The target is a DUF4279 domain-containing protein from Streptomyces.

Target sequence: MSLVVKGHDLDPDTVTSKLDLQPTGTRSPGHSRWGSPADINGEWRLRCDERSTRRFSEQLETILTAVEPHSKDLIELLANDISVTLTIRGYVDNDSQIILTPEEIRRVARLGIPVVFAPSTSER

Starting nanobody, numbered sequentially along the chain: EVQLVESGGGLVQPGGSLRLSCAASGFTISDNFMHWVRQAPGKGLEWIGRINPSGSIRYAPSLKSLVTISRDNSKNTLYLQMNSLRAEDTATYYCVRIYIDSSGILHSHWGQGTTVTVSS

A model of the two together, with the target as the first chain:
Amino acid sequence: MSLVVKGHDLDPDTVTSKLDLQPTGTRSPGHSRWGSPADINGEWRLRCDERSTRRFSEQLETILTAVEPHSKDLIELLANDISVTLTIRGYVDNDSQIILTPEEIRRVARLGIPVVFAPSTSER
Amino acid sequence: EVQLVESGGGLVQPGGSLRLSCAASGFTISDNFMHWVRQAPGKGLEWIGRINPSGSIRYAPSLKSLVTISRDNSKNTLYLQMNSLRAEDTATYYCVRIYIDSSGILHSHWGQGTTVTVSS
Repeated sequence: MSLVVKGHDLDPDTVTSKLDLQPTGTRSPGHSRWGSPADINGEWRLRCDERSTRRFSEQLETILTAVEPHSKDLIELLANDISVTLTIRGYVDNDSQIILTPEEIRRVARLGIPVVFAPSTSER
Repeated sequence: EVQLVESGGGLVQPGGSLRLSCAASGFTISDNFMHWVRQAPGKGLEWIGRINPSGSIRYAPSLKSLVTISRDNSKNTLYLQMNSLRAEDTATYYCVRIYIDSSGILHSHWGQGTTVTVSS
């Protein structure tokens, strides 16, 4: 499970400063050597482990605790055409269920950002 | 071995004040993102506030005027001061460490919690 902030010209250090929060990973924006900007978005990520030793609810709790302090800043980023998503990756081939309690749904909704479900590549 | 031990909970009158403590071992509080979170009976978890390694503090907007987070680095202890307590502040209060491990993965460590009861 990850919080992902992306944008064409996004400097990830700007996100770190705005949120006052260290990322687990970043990517600087880039451009083609052919003289026009390539579509390499700048990226800032908080990644929580999706391992079986951590239940989905524990991963959600970890990332919500880390991110809820910053919900206003995340909404401001969205308002400035920066992509902000909570990306949920399930290990779906066994126990193909993600269960959210009503309280968990309310907490996620209060972040004010899109949720993306990105399951593992299907059997291809 | 990481441990977080909350204390200072108990019964308090409406309008009263209470200070909670979180004693940390196995890591340095001032090097970590430290949070206070609470859970009222039958409800979900509610974030209260956070202190960063730099000492920068953020609070939940609804609680900002009622709570104060501090730390004592010499005692490796986090504090939550609560004022003007009301029945809806009855909850179990947790100290939470948020950190990124050497593999670049976000983790949390939780204390056992301390219970505050505000009797009306």

Every structure and change in binding described here is a computational prediction, not an experimental observation.

## Variant 1: position 100

Asparagine in place of Ile100, in the binder's CDR3 loop, is predicted to be very harmful. The isoleucine rests against the target's Gln22 and Thr24, whereas the variant cannot be placed reliably on the target. Although both partners are polar, their carbon atoms probably offer a surface better suited to a hydrophobic side chain. The starting nanobody remains the template, the best design so far, on which the next variant is built.

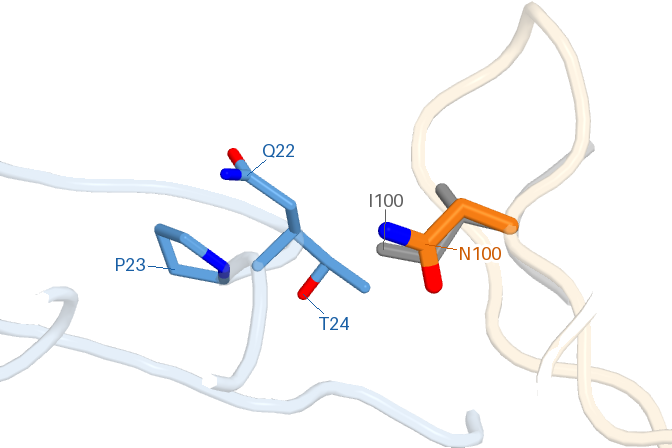
Asparagine (orange) in place of Ile100 (gray), with the target's Gln22, Pro23 and Thr24 in blue. These views use one predicted model apiece and draw its polar contacts as dashes; the description keeps to bonds found in a majority of the models.

## Variant 2: positions 52 and 105

Serine in place of Asn52 in CDR2, with tyrosine in place of Ile105 in CDR3, is predicted to be helpful. Serine gives up asparagine's hydrogen bond to the target's Asp20, but the binder's Phe33 now packs against that aspartate. Tyrosine covers the same target stretch as isoleucine, Arg47 to Asp49, where its broad ring may fit better. Neither mutation can be credited separately, and both enter the template.

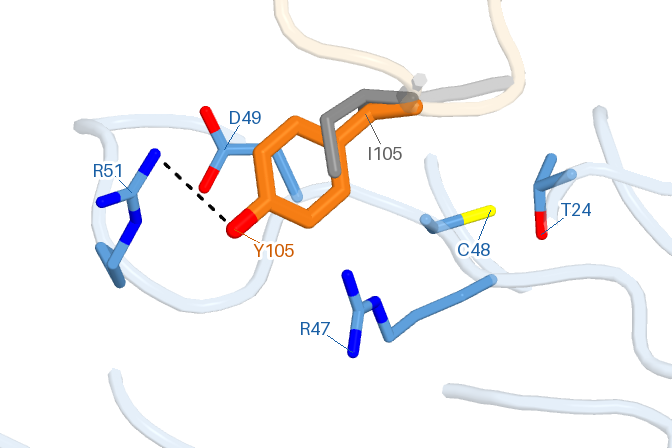
Tyrosine in place of Ile105, beside the target's Arg47, Cys48, Asp49 and Arg51.

## Variant 3: positions 33 and 106

Combining leucine in place of Phe33 in CDR1 with asparagine in place of Leu106 in CDR3 is predicted to be severely harmful. In the template, Phe33 lies against the target's Asp20 and Leu21. Leu106 nestles among the target's Leu46, Thr62 and Ile63 while its backbone hydrogen-bonds to that of Arg47. No dependable complex emerges for the variant. A polar amide probably suits that largely hydrophobic patch poorly, though losing the aromatic ring may also matter.

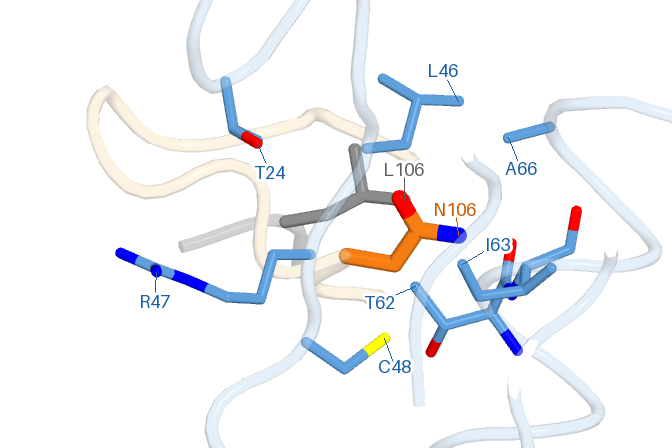
Asparagine in place of Leu106, overlaid on the template's pose near the target's Leu46, Arg47, Thr62 and Ile63.

## Variant 4: position 101

Threonine in place of Asp101, in CDR3, is predicted to be harmful. Neither side chain makes a lasting contact with the target, so the contacts do not explain the result. The template keeps its aspartate.

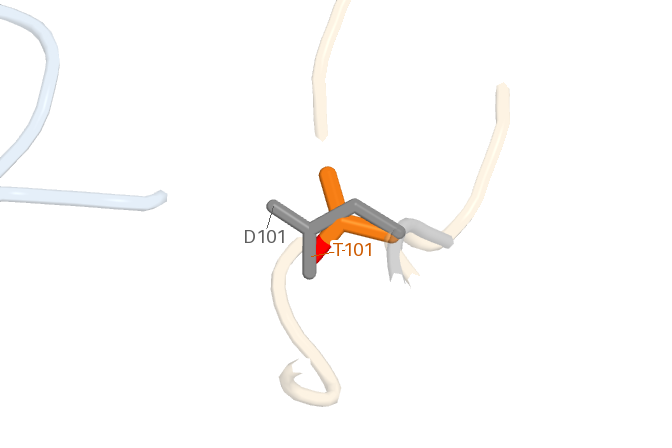
Threonine in place of Asp101, with no target residue near enough to be shown.

## Variant 5: positions 58 and 105

This variant carries valine in place of Arg58 in CDR2 and methionine in place of Tyr105, and is predicted to be very harmful. Arg58 forms a salt bridge with the target's Asp73 and hydrogen bonds to its His70 and Lys18 backbone, while Tyr105 covers the target's Arg47 to Asp49. The variant's position on the target is uncertain. Valine lacks arginine's reach and charge, and methionine lacks a rigid ring, so either could contribute.

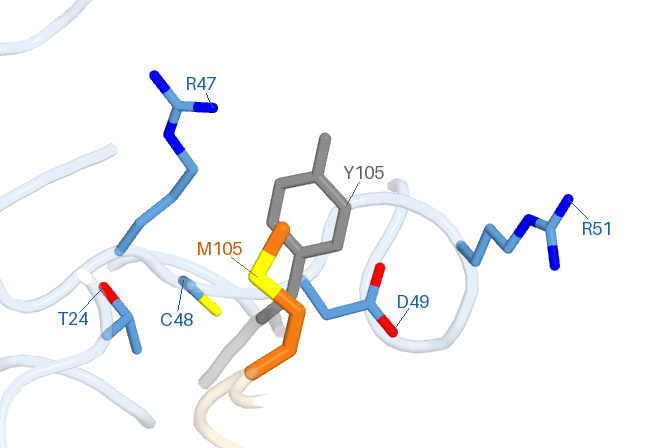
Methionine in place of Tyr105, near the target's Arg47, Cys48 and Asp49.

## Variant 6: positions 52 and 54

Lysines in place of both Ser52 and Ser54, in CDR2, are predicted to be strongly harmful. Each serine only grazes the target's Asp20. Lys52 gains a salt bridge to it, but Lys54 finds no steady partner, and the binder's Phe33 and Ile100 lose their packing against the target's Asp20 and Gln22, respectively. The new charge pair apparently fails to repay the disturbance around it.

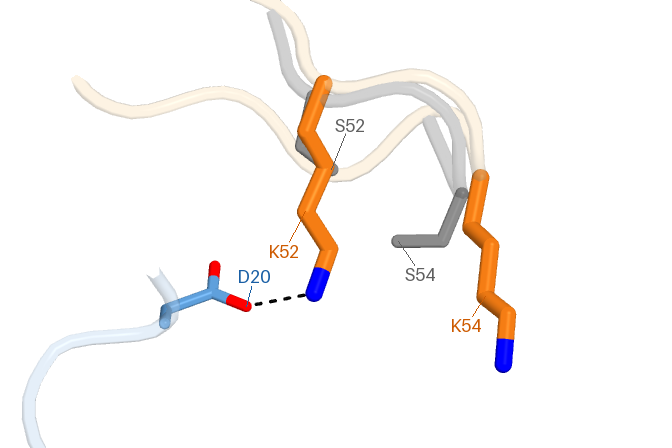
Lysines in place of Ser52 and Ser54, with the target's Asp20.

## Variant 7: positions 105 and 108

Proline in place of Tyr105 and alanine in place of Ser108, both in CDR3, are together predicted to be very harmful. The template's Ser108 touches and hydrogen-bonds to the target's Thr62, and its Tyr105 lies along Arg47 to Asp49. The variant has no convincing bound arrangement. Alanine removes a hydroxyl, while proline removes the aromatic surface and may distort the backbone beside the binder's Leu106.

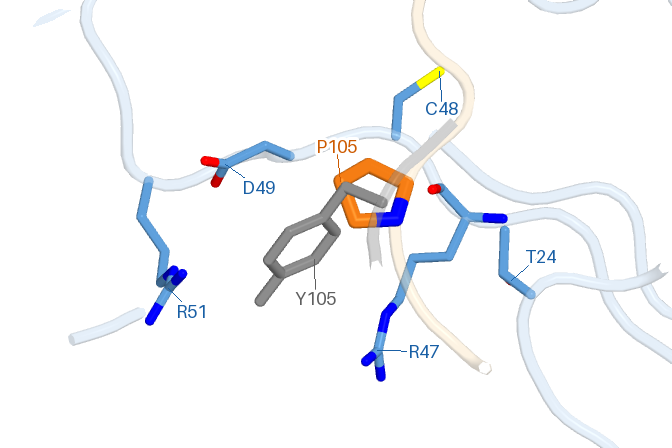
Proline in place of Tyr105, overlaid on the template's pose beside the target's Arg47, Cys48 and Asp49.

## Variant 8: positions 28 and 33

In CDR1, serine in place of Thr28 together with tyrosine in place of Phe33 is predicted to be helpful. Position 28 has no regular partner before or after. Tyr33 keeps the ring contact with the target's Leu21 and trades packing against Asp20 for a hydrogen bond to the Gln22 backbone. The binder's Arg50 also gains a hydrogen bond to the target's His70. The added hydroxyl is a plausible cause, although it is not tested alone. Both mutations join the template.

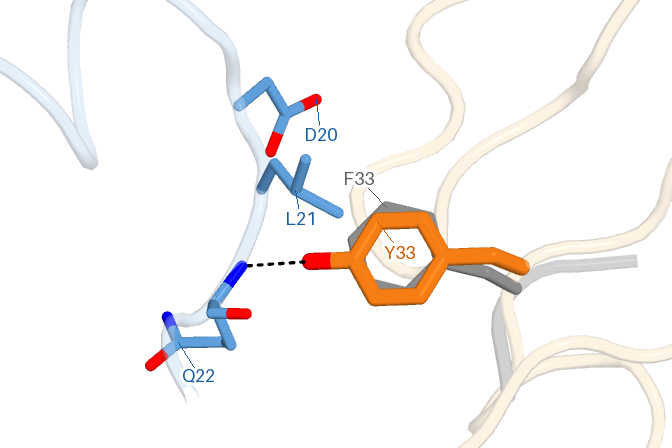
Tyrosine in place of Phe33, beside the target's Asp20, Leu21 and Gln22.

## Variant 9: positions 33 and 105

Restoring phenylalanine in place of Tyr33 and isoleucine in place of Tyr105 is predicted to be very harmful. Phe33 still meets the target's Leu21 but cannot bond to the Gln22 backbone, and Ile105 reaches the target's Arg47 and Asp49 but misses Cys48. Hydrogen bonds from the binder's Arg50 to His70 and from its Arg58 to the Lys18 backbone also disappear. The result suggests that at least one of the tyrosines matters.

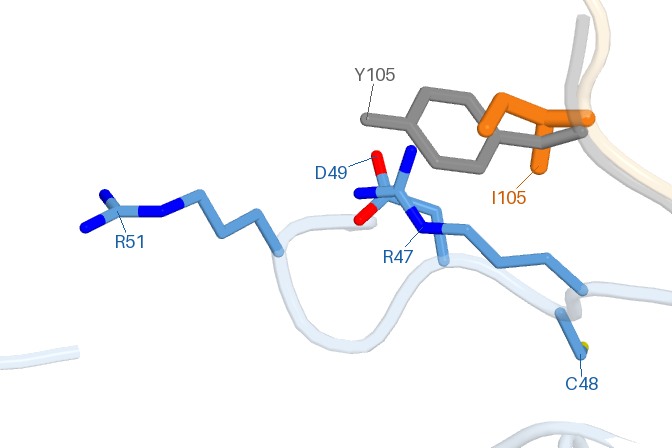
Isoleucine in place of Tyr105, with the target's Arg47, Cys48, Asp49 and Arg51.

## Variant 10: positions 33 and 52

Pairing isoleucine in place of Tyr33 with arginine in place of Ser52 is predicted to be severely harmful. Ile33 hardly reaches the target's Leu21 and loses the bond to Gln22. Ser52, which in this template hydrogen-bonds to the target's Asp20, gives way to an arginine that forms a salt bridge there. Meanwhile the binder's Arg50 and Ser54 lose their own bonds to Asp20. As with lysine, a long cation may displace its neighbors, though the missing ring could also account for the loss.

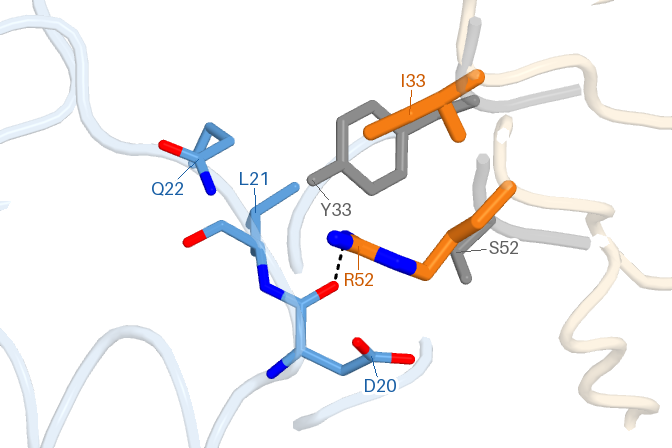
Arginine in place of Ser52 and isoleucine in place of Tyr33, near the target's Asp20, Leu21 and Gln22.

## Variant 11: position 98

Threonine in place of Ile98, in CDR3, is predicted to be very harmful. Both residues sit against the target's Thr65, so no lost partner explains the difference. Threonine is branched like isoleucine but smaller and polar, which suggests that this spot on the target's helix rewards hydrophobic bulk.

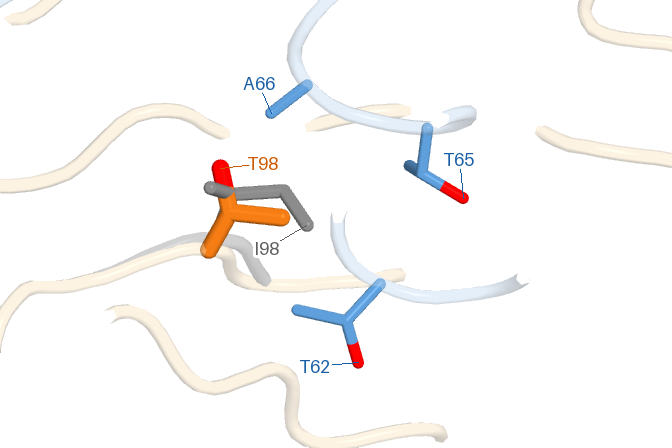
Threonine in place of Ile98, beside the target's Thr62, Thr65 and Ala66.

## Variant 12: position 105

On its own, alanine in place of Tyr105 is predicted to be strongly harmful. Its methyl group keeps contact with the target's Asp49 but leaves Arg47 and Cys48. New hydrogen bonds from the binder's Ser56 and Arg58 to the target's Asp20 and Leu19 backbone, respectively, do not compensate. This mutation isolates Tyr105, whose value probably lies in the surface it covers.

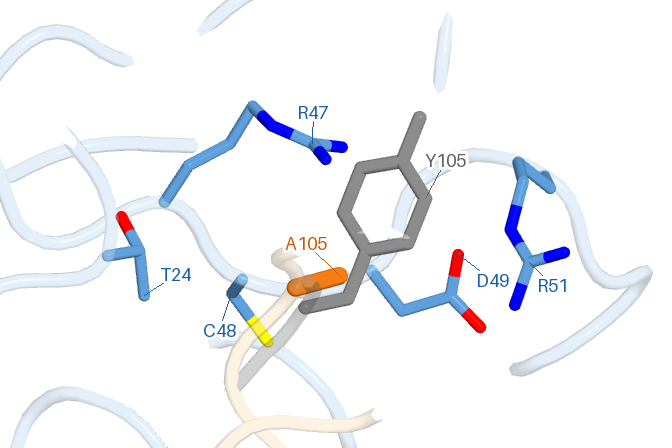
Alanine in place of Tyr105, with the target's Arg47, Cys48 and Asp49.

## Variant 13: positions 35 and 58

Serine in place of His35 in CDR1, alongside tryptophan in place of Arg58, is predicted to be very harmful. The short serine loses histidine's contact with the target's Thr65. Tryptophan lies against the target's Asp20 and His70 and hydrogen-bonds to the former, but forfeits the Asp73 salt bridge and the bonds to the Lys18 and Pro69 backbones. The losses at either position could outweigh these new contacts.

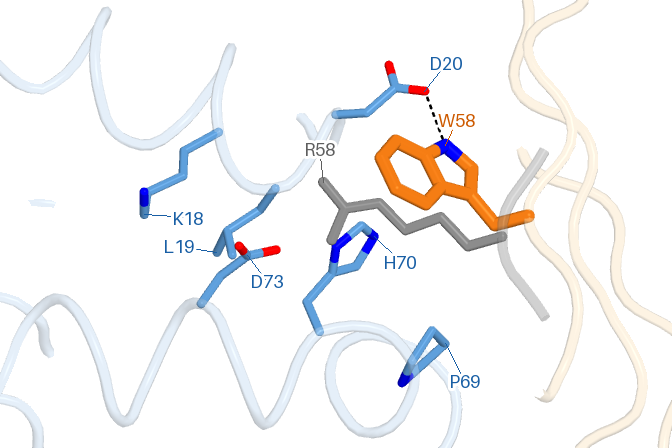
Tryptophan in place of Arg58, among the target's Asp20, Pro69, His70 and Asp73.

## Variant 14: positions 50 and 58

Putting phenylalanine in place of Arg50 and methionine in place of Arg58 is predicted to be severely harmful. Both CDR2 arginines hydrogen-bond to the target's His70 and to its backbone, Arg50 doing so at Asp20. Without them, no trustworthy binding geometry is found. Neither new side chain can donate a hydrogen bond, which probably leaves this polar patch poorly matched.

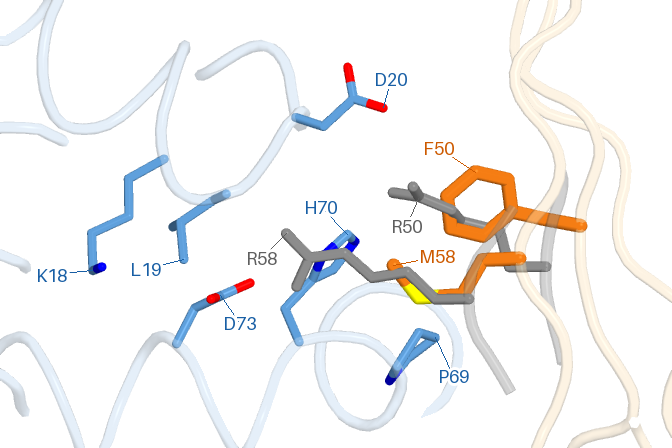
Phenylalanine in place of Arg50 and methionine in place of Arg58, near the target's Asp20, Pro69, His70 and Asp73.

## Variant 15: position 58

Tyrosine in place of Arg58 is predicted to be harmful. The ring preserves packing against the target's Pro69 and His70, but not arginine's hydrogen bonds or its salt bridge with Asp73. The binder's Arg50 and Ser56 gain polar contacts with the target's Asp20, apparently too little in return. Arginine thus seems to offer more here than bulk.

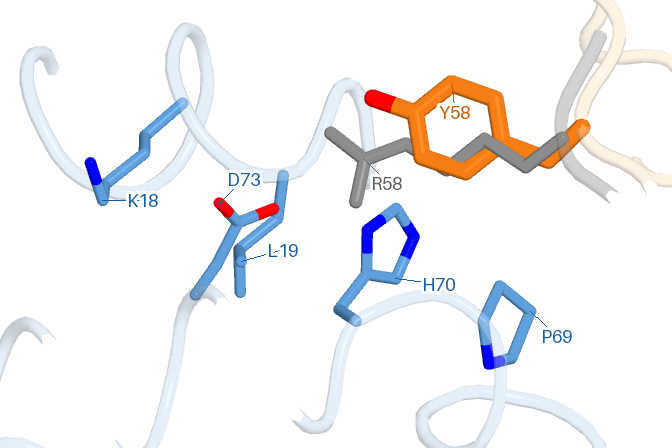
Tyrosine in place of Arg58, beside the target's Lys18, Pro69, His70 and Asp73.

## Variant 16: position 107

Glycine in place of His107, in CDR3, is predicted to be helpful. The histidine only brushes the target's Arg54 and Thr62, and glycine retains a faint contact with Thr62. Elsewhere, the binder's Ile98 extends its packing to the target's Ala66. Removing a little-used side chain, or freeing the backbone, may let the loop settle closer to the helix. The mutation is carried into the template.

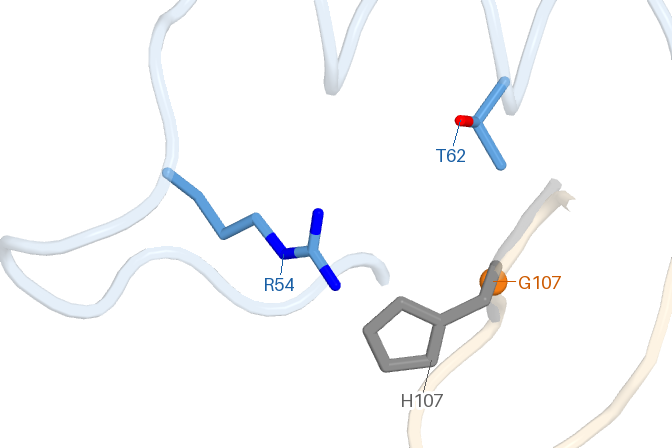
Glycine in place of His107, with the target's Arg54 and Thr62.

## Variant 17: positions 58 and 103

Methionine in place of Arg58, with aspartate in place of Ser103 in CDR3, is predicted to be harmless, leaving binding about the same. Of arginine's contacts, methionine keeps only the packing against the target's His70. Asp103 forms a salt bridge with the target's Arg51, where serine has no steady partner. A gain at one site may offset a loss at the other, but the effects are not separated. The template stays unchanged.

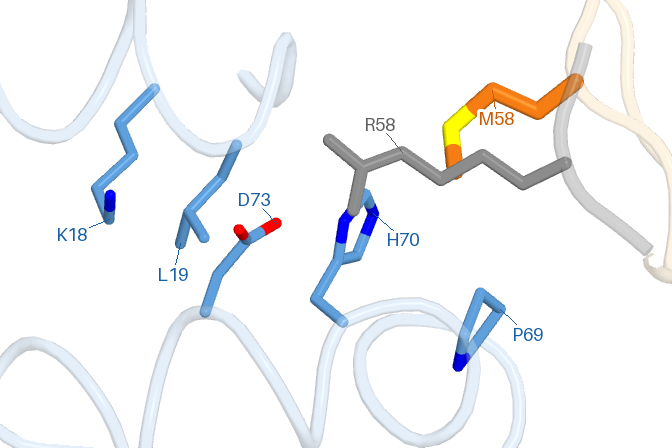
Methionine in place of Arg58, near the target's Pro69, His70 and Asp73.

## Variant 18: positions 33 and 100

Together, phenylalanine in place of Tyr33 and glutamate in place of Ile100 are predicted to be very harmful. In the template, Tyr33 hydrogen-bonds to the target's backbone at Asp20 and Gln22, and Ile100 leans on the target's Gln22 and Thr24. The variant's placement is unresolved. The lost hydroxyl may contribute, and glutamate, like asparagine before it, is probably a poor substitute for a nonpolar contact.

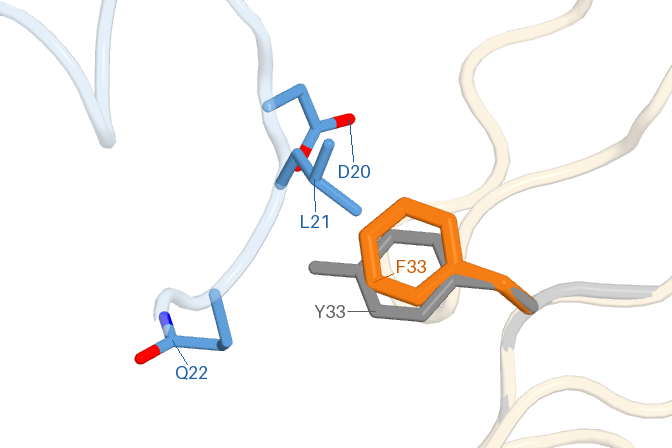
Phenylalanine in place of Tyr33, overlaid on the template's pose beside the target's Asp20, Leu21 and Gln22.

## What the target favors

The best design is variant 16, which is predicted to bind far better than the starting nanobody. It carries serine in place of Thr28, tyrosine in place of Phe33, serine in place of Asn52, tyrosine in place of Ile105 and glycine in place of His107.

Final sequence: EVQLVESGGGLVQPGGSLRLSCAASGFSISDNYMHWVRQAPGKGLEWIGRISPSGSIRYAPSLKSLVTISRDNSKNTLYLQMNSLRAEDTATYYCVRIYIDSSGYLGSHWGQGTTVTVSS

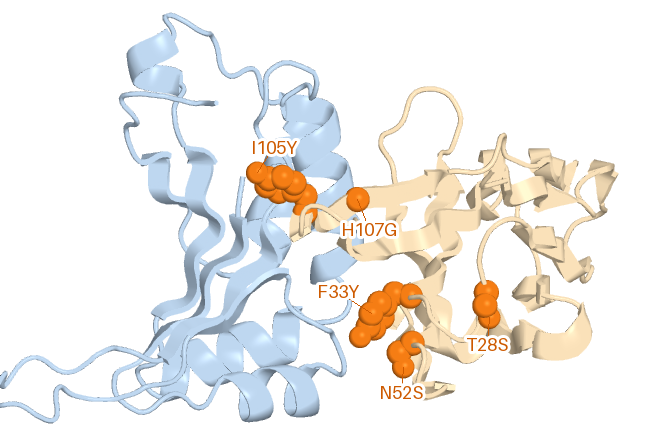
The final complex, with the target in pale blue, the binder in pale orange and the side chains that differ from the start as orange spheres.

The predictions favor a CDR3 that presents hydrophobic side chains: Ile98 against the target's Thr65 and Ala66, Ile100 against Gln22 and Thr24, and Leu106 among Leu46, Cys48, Thr62 and Ile63. They also favor a broad tyrosine ring at binder position 105 and glycine at 107. The binder's His35, Ser108 and framework residues Leu45, Trp47 and Trp110 complete the contact along the target's Glu61 to Pro69, though none is tested alone.

Around the target's Asp20 and His70, the preference is for hydrogen-bond donors: the binder's Tyr33, small serines at 52 and 54, and arginines at 50 and 58. Much of this evidence comes from paired mutations, and Arg58 is replaced without predicted cost only by methionine accompanied by Asp103.

The predictions argue against polar replacements for the hydrophobic CDR3 residues, smaller side chains at 33 or 105, and long cations at 52. A new salt bridge does not ensure better predicted binding when established contacts are lost around it.